The site on 6,7-dimethyl-8-ribityllumazine synthase from the Bacteroidota/Chlorobiota group posed a problem of mixed chemistry. Its helices and loops displayed aromatic and aliphatic side chains next to acids, bases and hydroxyls, all of which a 78-residue minibinder had to accommodate. The structures and binding effects described here came from computation, not from measurement.

Target sequence: MFVRYNAKFTHQEELTMASPGTPEPLKTSTTGTKHITIIAARWHGTVVDALVQGALAVLSDHPHCTVSVLRCPGTFELPTLAEAVARKKVTNAIIALGCVVKGETPHFDFVAAPVAQSLNSISVHHCLPVIMGVLTTLTMEQALDRAGGNHGNKGADAAHAALEMITVLDTITMGDQR

Starting binder: SEEMSEEEEEEEKEKMVKILQELFEEVFEVLRNDGSEEELEEVFERHRKRFREEIPDPDEIVEILDDMERLILKFMNQ

Predicted structure:
């Protein structure tokens, strides 16, 4: 569920096209209900579920956001699921969550790069925020540290980024009614 | 002596990344053009063949491609 951020953000200002000496920072604003789709791998479920919970905790503070969660077998499947979701044109951002730990597959070194590139390609093609929250770590302990442990929660970070990008695009593109 | 040089390992990794990137782009093209399940199956079969021919020990990545194909076909039927 998504509503205007009355307690946190006061008002969207029109982005000035004049050339100010220092560009004014964009103010966060909302123009209605926004939908965020989380796509999350099932592989390494303890870690990825913690990433999902971190993202949901951030999004729960934004009552005008509604959230859907979709699962897929592993990190390799994230780009195709993201493309399928993006094509439906029913979401304002995608958060892609997964985890790959070294030694679990002989292909560890080249899982993240094609996935990241494909998620970026989807984002550009559809003009849609697609935030990658995929952990690629040497050990499971490192992954847990980044899924709510000593190094924060990458799922929460991805949700913050998704919200920021929704606001930026709402200021620029959604006002065009395209 | 060593099983494979660092240069040979890096070349194999680069080849795998390139094949995977091309697979994703071809899959996206089929989906974006409202392509048929048969067109999708042909993309996956072609790339499975590439892995079998160009990559040593291709069985694991071929199984991953099978899983990807099943996921997409399931999604297309919803």
């Amino acid at each position: 569920m998504f509503v205007r951020y009355n307690a946190k953000f006061t008002h969207q200002e029109e982005l000035t096209m004049a050339s100010p000496g220092t560009p004014e920072p964009l103010k966060t604003s909302t123009t209605g209900t926004k939908h965020i789709t989380i796509i999350a791998a099932r592989w390494h479920g303890t870690v990825v579920d913690a990433l999902v919970q971190g993202a949901l905790a951030v999004l729960s503070d934004h009552p005008h956001c509604t959230v859907s969660v979709l699962r897929c077998p592993g990190t390799f499947e994230l780009p195709t699921l993201a493309e399928a979701v993006a094509r439906k044109k029913v979401t304002n951002a995608i958060i892609a969550l997964g985890c790959v730990v070294k030694g679990e597959t002989p292909h560890f070194d080249f899982v993240a790069a094609p996935v990241a590139q494909s998620l970026n390609s989807i984002s550009v093609h559809h003009c849609l925020p697609v935030i990658m929250g995929v952990l690629t770590t040497l050990t499971m302990e490192q992954a847990l540290d980044r899924a709510g442990g000593n190094h924060g929660n990458k799922g929460a970070d991805a949700a913050h980024a998704a919200l920021e990008m929704i606001t930026v695009l709402d200021t620029i593109t959604m006002g065009d009614q395209r | 002596s060593e099983e494979m040089s660092e240069e040979e390992e890096e070349e194999e990794k680069e080849k795998m990344v390139k094949i995977l990137q091309e697979l994703f782009e071809e899959v996206f093209e089929v989906l974006r053009n409202d392509g048929s399940e048969e067109e999708l199956e042909e993309v996956f079969e072609r790339h499975r063949k590439r892995f079998r021919e160009e990559i040593p020990d291709p069985d694991e990545i071929v199984e991953i491609l099978d899983d990807m194909e099943r996921l997409i076909l399931k999604f297309m039927n919803q």

The starting binder, which was the first working design, met the target mainly through helices 1 and 3. Each round altered the working design and was compared with it.

Round 1 introduced F75L in helix 3, and the binder was expected to bind more tightly. The phenylalanine had lain against target L81, A84 and K88, whereas leucine touched only A84, so the contacts did not explain the gain. L75 was carried forward.

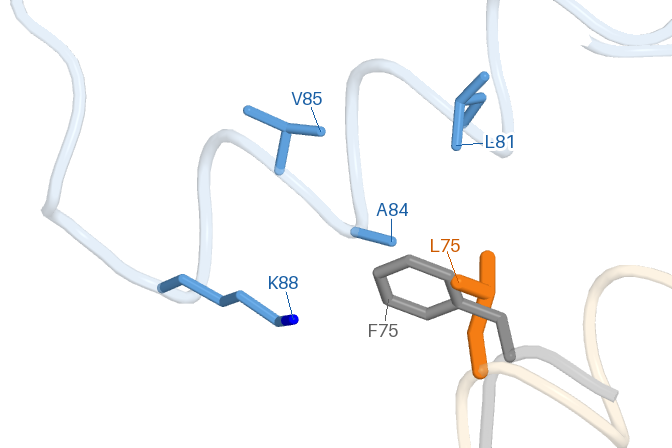
F75L near target L81, A84, V85 and K88, with the old side chain gray, the new one orange and target residues blue. Throughout, dashed lines are the polar contacts of just the one model drawn; a bond that most other predictions lack is treated as absent in the text.

Round 2 evaluated F28R in helix 1, and the result was a far looser predicted binder. F28 had covered target P79, T80, E83, S118 and I122, and with arginine the binder could not be placed reliably. Burying a charge on this partly nonpolar patch probably cost more than pairing with E83 could repay. F28 stayed.

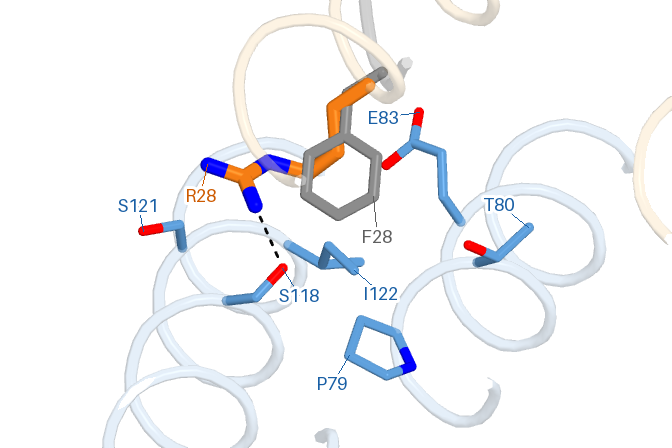
F28R with target P79, T80, E83, S118 and I122.

Against the working design, the M16R/F28K/L31E variant of round 3 ranked far lower for predicted binding and was dropped. In helix 1, M16 had rested on target H107 and F110, F28 had filled its patch, and the backbone of L31 had hydrogen-bonded to target R87. The variant had no trustworthy pose. A charge at 28 was again suspect, but the three effects could not be separated.

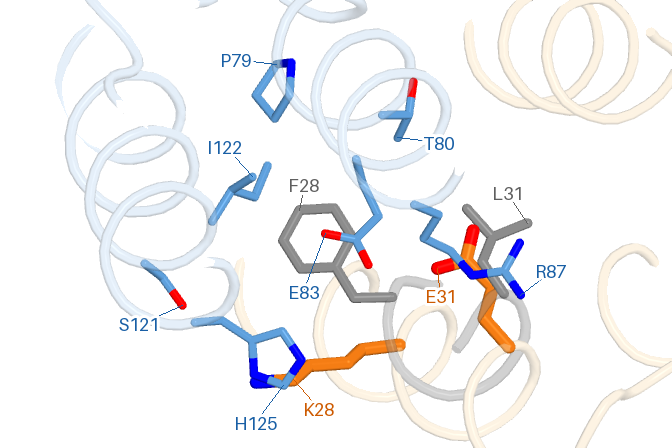
F28K and L31E, laid onto the earlier design's pose, near target T80, E83, R87 and I122.

With L75K in round 4, the binder was expected to bind less tightly. Leucine had sat against target A84, while the lysine variant's position was uncertain. An alanine methyl offers a charge no partner, which may explain the loss. L75 was retained.

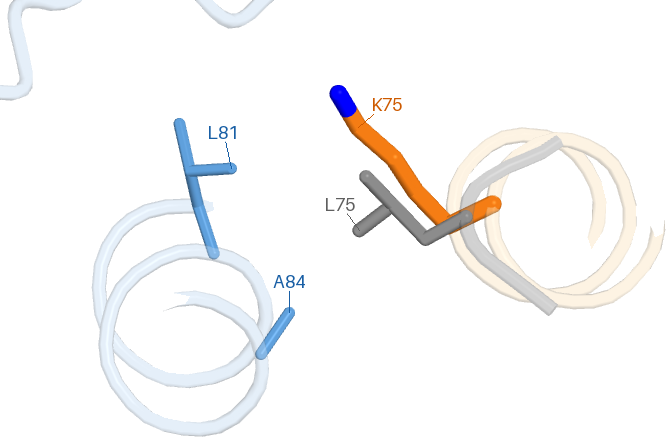
L75K beside target L81 and A84.

Round 5 tested I55E in a binder loop, and predicted binding was about as tight as before. Isoleucine had only grazed target H107, and glutamate hydrogen-bonded to it. The bond may have done little more than replace bonds to water. The substitution was not adopted.

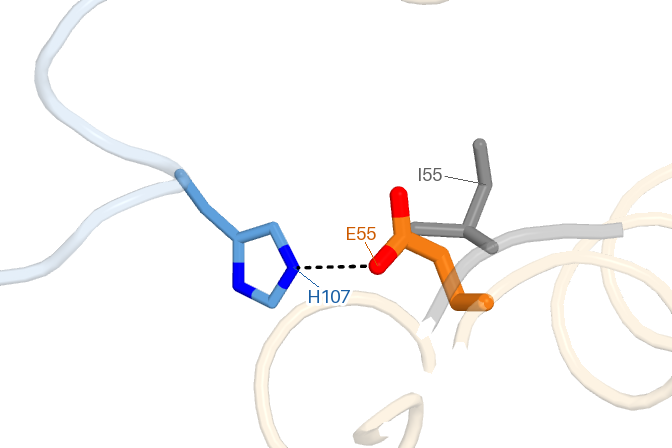
I55E next to target H107.

In round 6, K13E in helix 1 ranked about level with the working design for predicted binding. Both side chains leaned on target F110, presumably through their methylene groups, and the sign of the charge seemed to matter little. K13 remained.

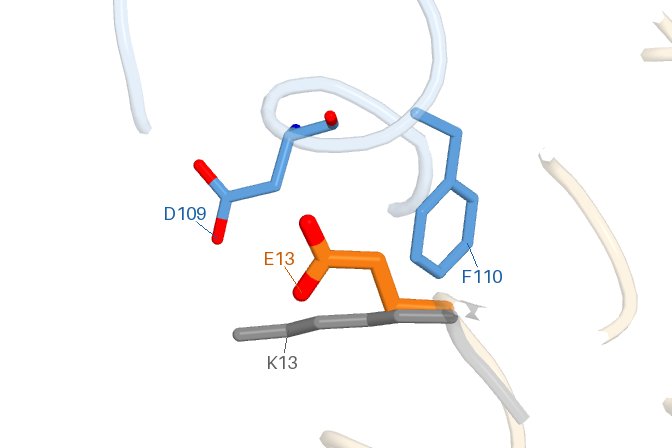
K13E with target D109 and F110.

With F24N in round 7, weaker binding was expected. This helix 1 ring had spanned target F76, P79, T80, P114 and S118. Asparagine offered only a hydrogen bond to S118, and binder D67 ended up near the like charge of target E77. A small amide was apparently poor compensation for broad nonpolar contact, and F24 was kept.

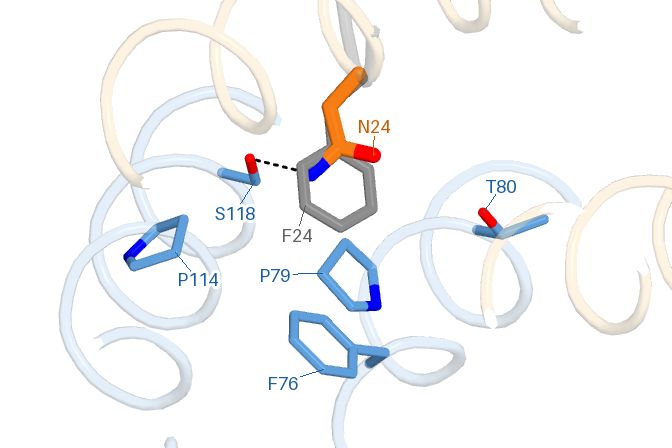
F24N among target F76, P79, T80, P114 and S118.

Round 8 evaluated L71F in helix 3, which gave a far tighter predicted binder. Leucine had reached only target E77, while phenylalanine also met C72, P73 and L81. The larger, flat side chain probably buried nonpolar surface that leucine had left uncovered. F71 joined the working design.

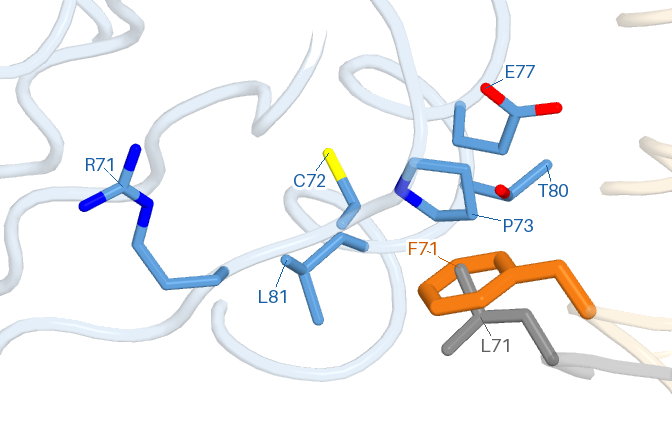
Binder L71F with target C72, P73, E77 and L81.

The F28I variant of round 9 ranked about equally for predicted binding. Isoleucine held on to target E83 and I122 but gave up P79, T80 and S118, while binder F24 picked up target F76 and V115. That compensation may have let a smaller hydrophobic residue suffice. The working design kept F28.

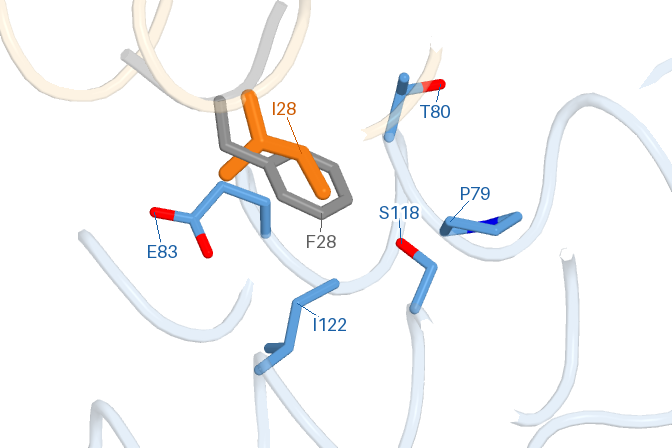
F28I with target P79, T80, E83, S118 and I122.

With M16F/R32Q/D57P in round 10, the binder was expected to bind far less tightly. F16 touched target H107 but not F110, and P57, in a loop, lost a faint contact with H107. In helix 1, R32 had formed a salt bridge with target E83 and lain against H125, whereas glutamine only hydrogen-bonded to E83. Binder E12 gained a bond to H107, and F28 left T80. The broken salt bridge was a plausible cause, though not isolated here, and the set was discarded.

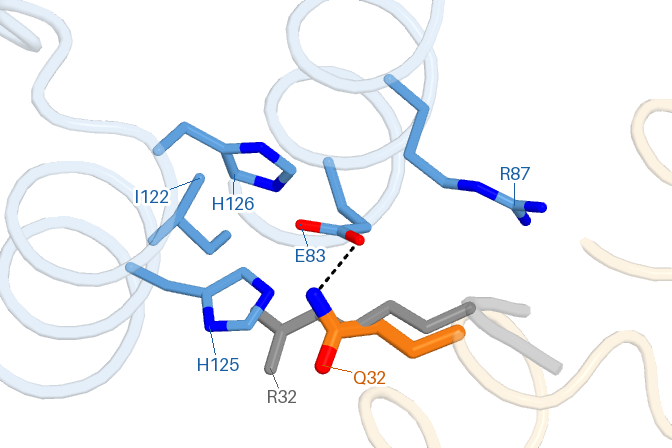
R32Q near target E83, R87 and H125.

Round 11 examined E60D in helix 3, and predicted binding hardly changed. Glutamate had hydrogen-bonded to target T105 and touched P106 and H107, while the shorter aspartate reached only P106. Those extra loop contacts seemed to be worth little. E60 was left in place.

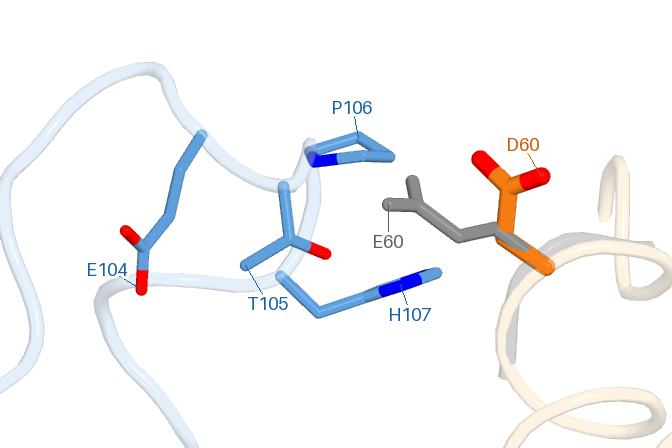
E60D beside target T105, P106 and H107.

In round 12, K15R/F24Y/I72V ranked above the working design for predicted binding. Y24 preserved the ring's contacts with target P79, T80, P114 and S118 and added a hydrogen bond to the backbone of target F76. Position 15 in helix 1 had no lasting target contact either way, V72 in helix 3 met target T80 as isoleucine had, and binder L31 gained contact with E83. A hydrogen bond added without sacrificing the ring was an appealing explanation, but F24Y was not tested alone. All three were carried forward.

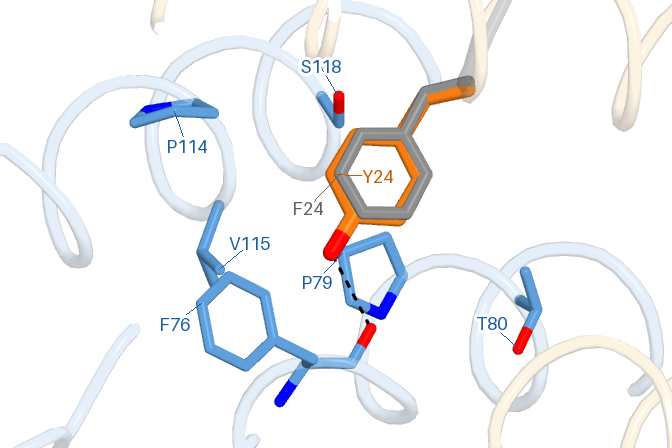
F24Y with target F76, P79, T80, P114 and S118.

With R32N in round 13, far weaker binding was expected. Asparagine hydrogen-bonded to target E83 and R87 but lost the salt bridge and the H125 contact. Binder I61 gained target H107, while F28, L31 and L75 lost S118, E83 and A84, respectively. A short, neutral amide apparently could not replace arginine's charge and reach, consistent with round 10. R32 stayed.

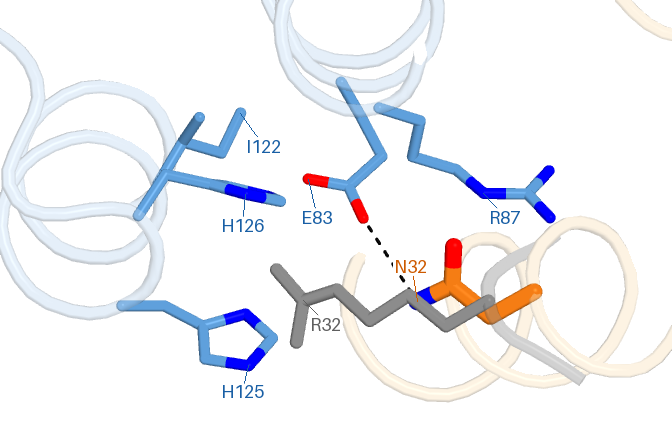
R32N with target E83, R87 and H125.

Round 14 evaluated K13Q/L20I/F71I, which yielded a looser predicted binder and was rejected. K13 had been paired with target D109 in this working design, but glutamine only brushed D109 and F110. In helix 1, I20 added target F76 and F110 to leucine's P114 contact, while I71 kept P73 and E77 but lost C72 and L81. Elsewhere, binder P56 and D57 gained backbone hydrogen bonds to H107 and I61 met F76, while M16 and L31 lost contacts. Removing the ring at 71 was a likely contributor given round 8, although its share was unknown.

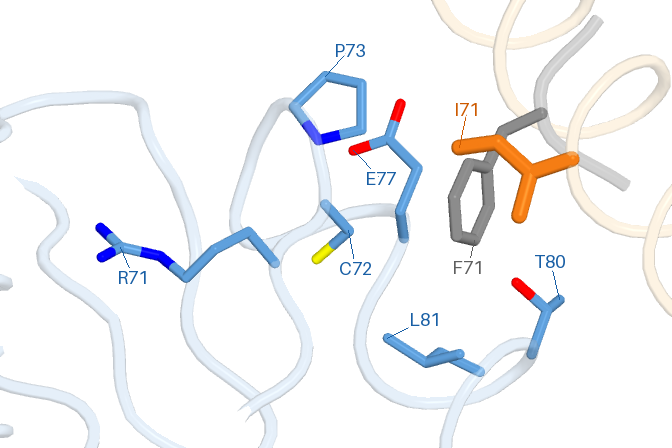
Binder F71I with target C72, P73, E77 and L81.

In round 15, M16V ranked about the same as the working design for predicted binding. Valine retained target F110 but not H107, and binder M68 slipped off target E77. Methionine's reach to H107 therefore seemed dispensable. The substitution was not taken up.

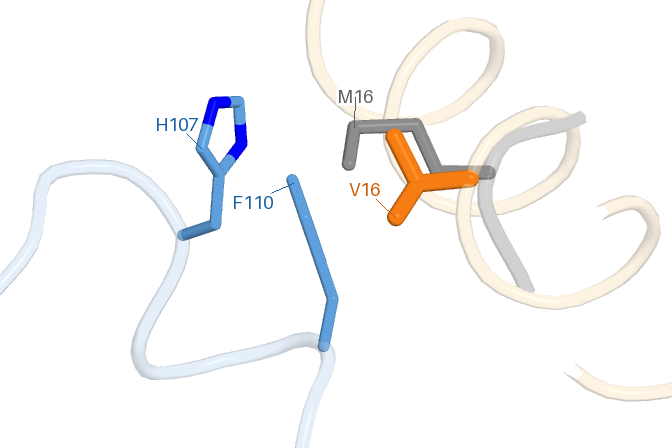
M16V near target H107 and F110.

With V17I in helix 1, the round 16 binder was expected to bind about as tightly. Valine had touched target F110 and P114, and isoleucine touched only P114. The extra carbon found no new partner, and V17 remained.

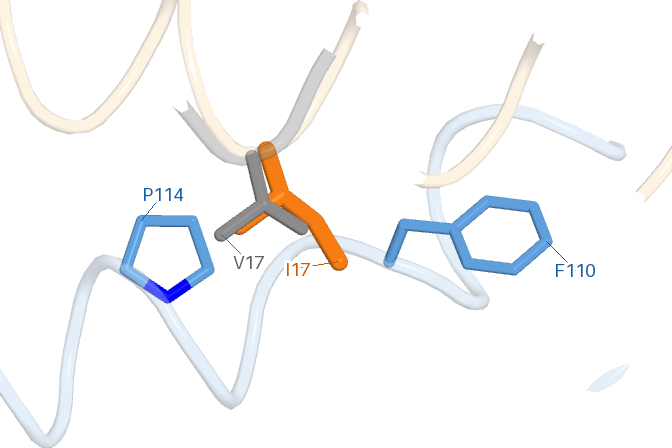
V17I beside target F110 and P114.

Round 17 tested F28Y, and the result was a looser predicted binder. Tyrosine still covered target P79, T80, E83 and I122 but lost S118, and binder L31 came away from E83. Its hydroxyl found no hydrogen bond, so it may have been crowded or stripped of water without return. F28 was kept.

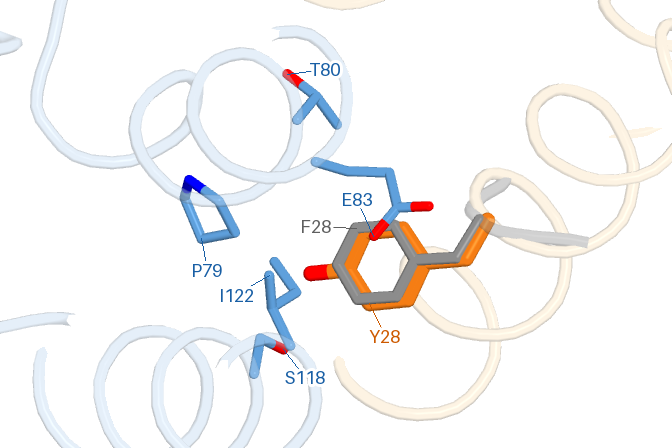
F28Y with target P79, T80, E83, S118 and I122.

The best design overall came from round 12 and carried K15R/F24Y/L71F/I72V/F75L. It ranked far above the starting binder for predicted binding, and its interface was modelled with confidence.

Final binder: SEEMSEEEEEEEKERMVKILQELYEEVFEVLRNDGSEEELEEVFERHRKRFREEIPDPDEIVEILDDMERFVLKLMNQ

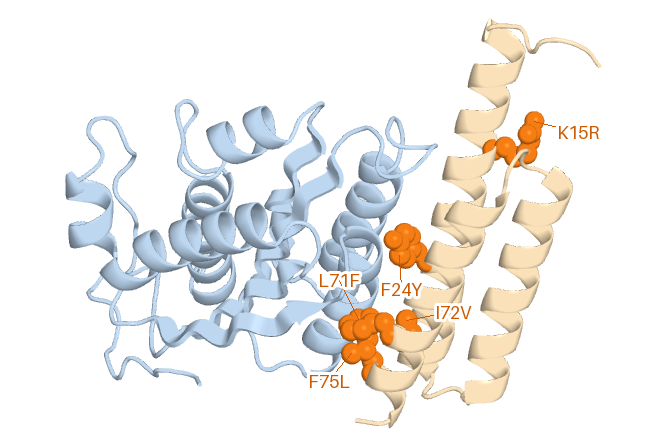
The final complex, with the target pale blue, the binder pale orange and side chains that differ from the start as orange spheres.

Overall, the predictions favored an interface built on binder positions 24, 28, 32 and 71. Position 24 called for an aromatic ring over target P79, T80 and P114, and the best design's tyrosine also bonded to the F76 backbone. Position 28 suited a hydrophobic side chain, phenylalanine or isoleucine, against target I122. Arginine was favored at 32, paired with target E83, and phenylalanine at 71, reaching target C72, P73 and L81. At 75, leucine did best beside target A84.

The single substitutions at binder positions 13, 16, 17, 55 and 60, mostly facing the target stretch from T105 to F110, made little predicted difference. The changes to avoid were a positive charge at 28 or 75, a tyrosine hydroxyl at 28, and a short amide at 24 or 32, where new hydrogen bonds did not appear to repay the lost packing or charge pairing.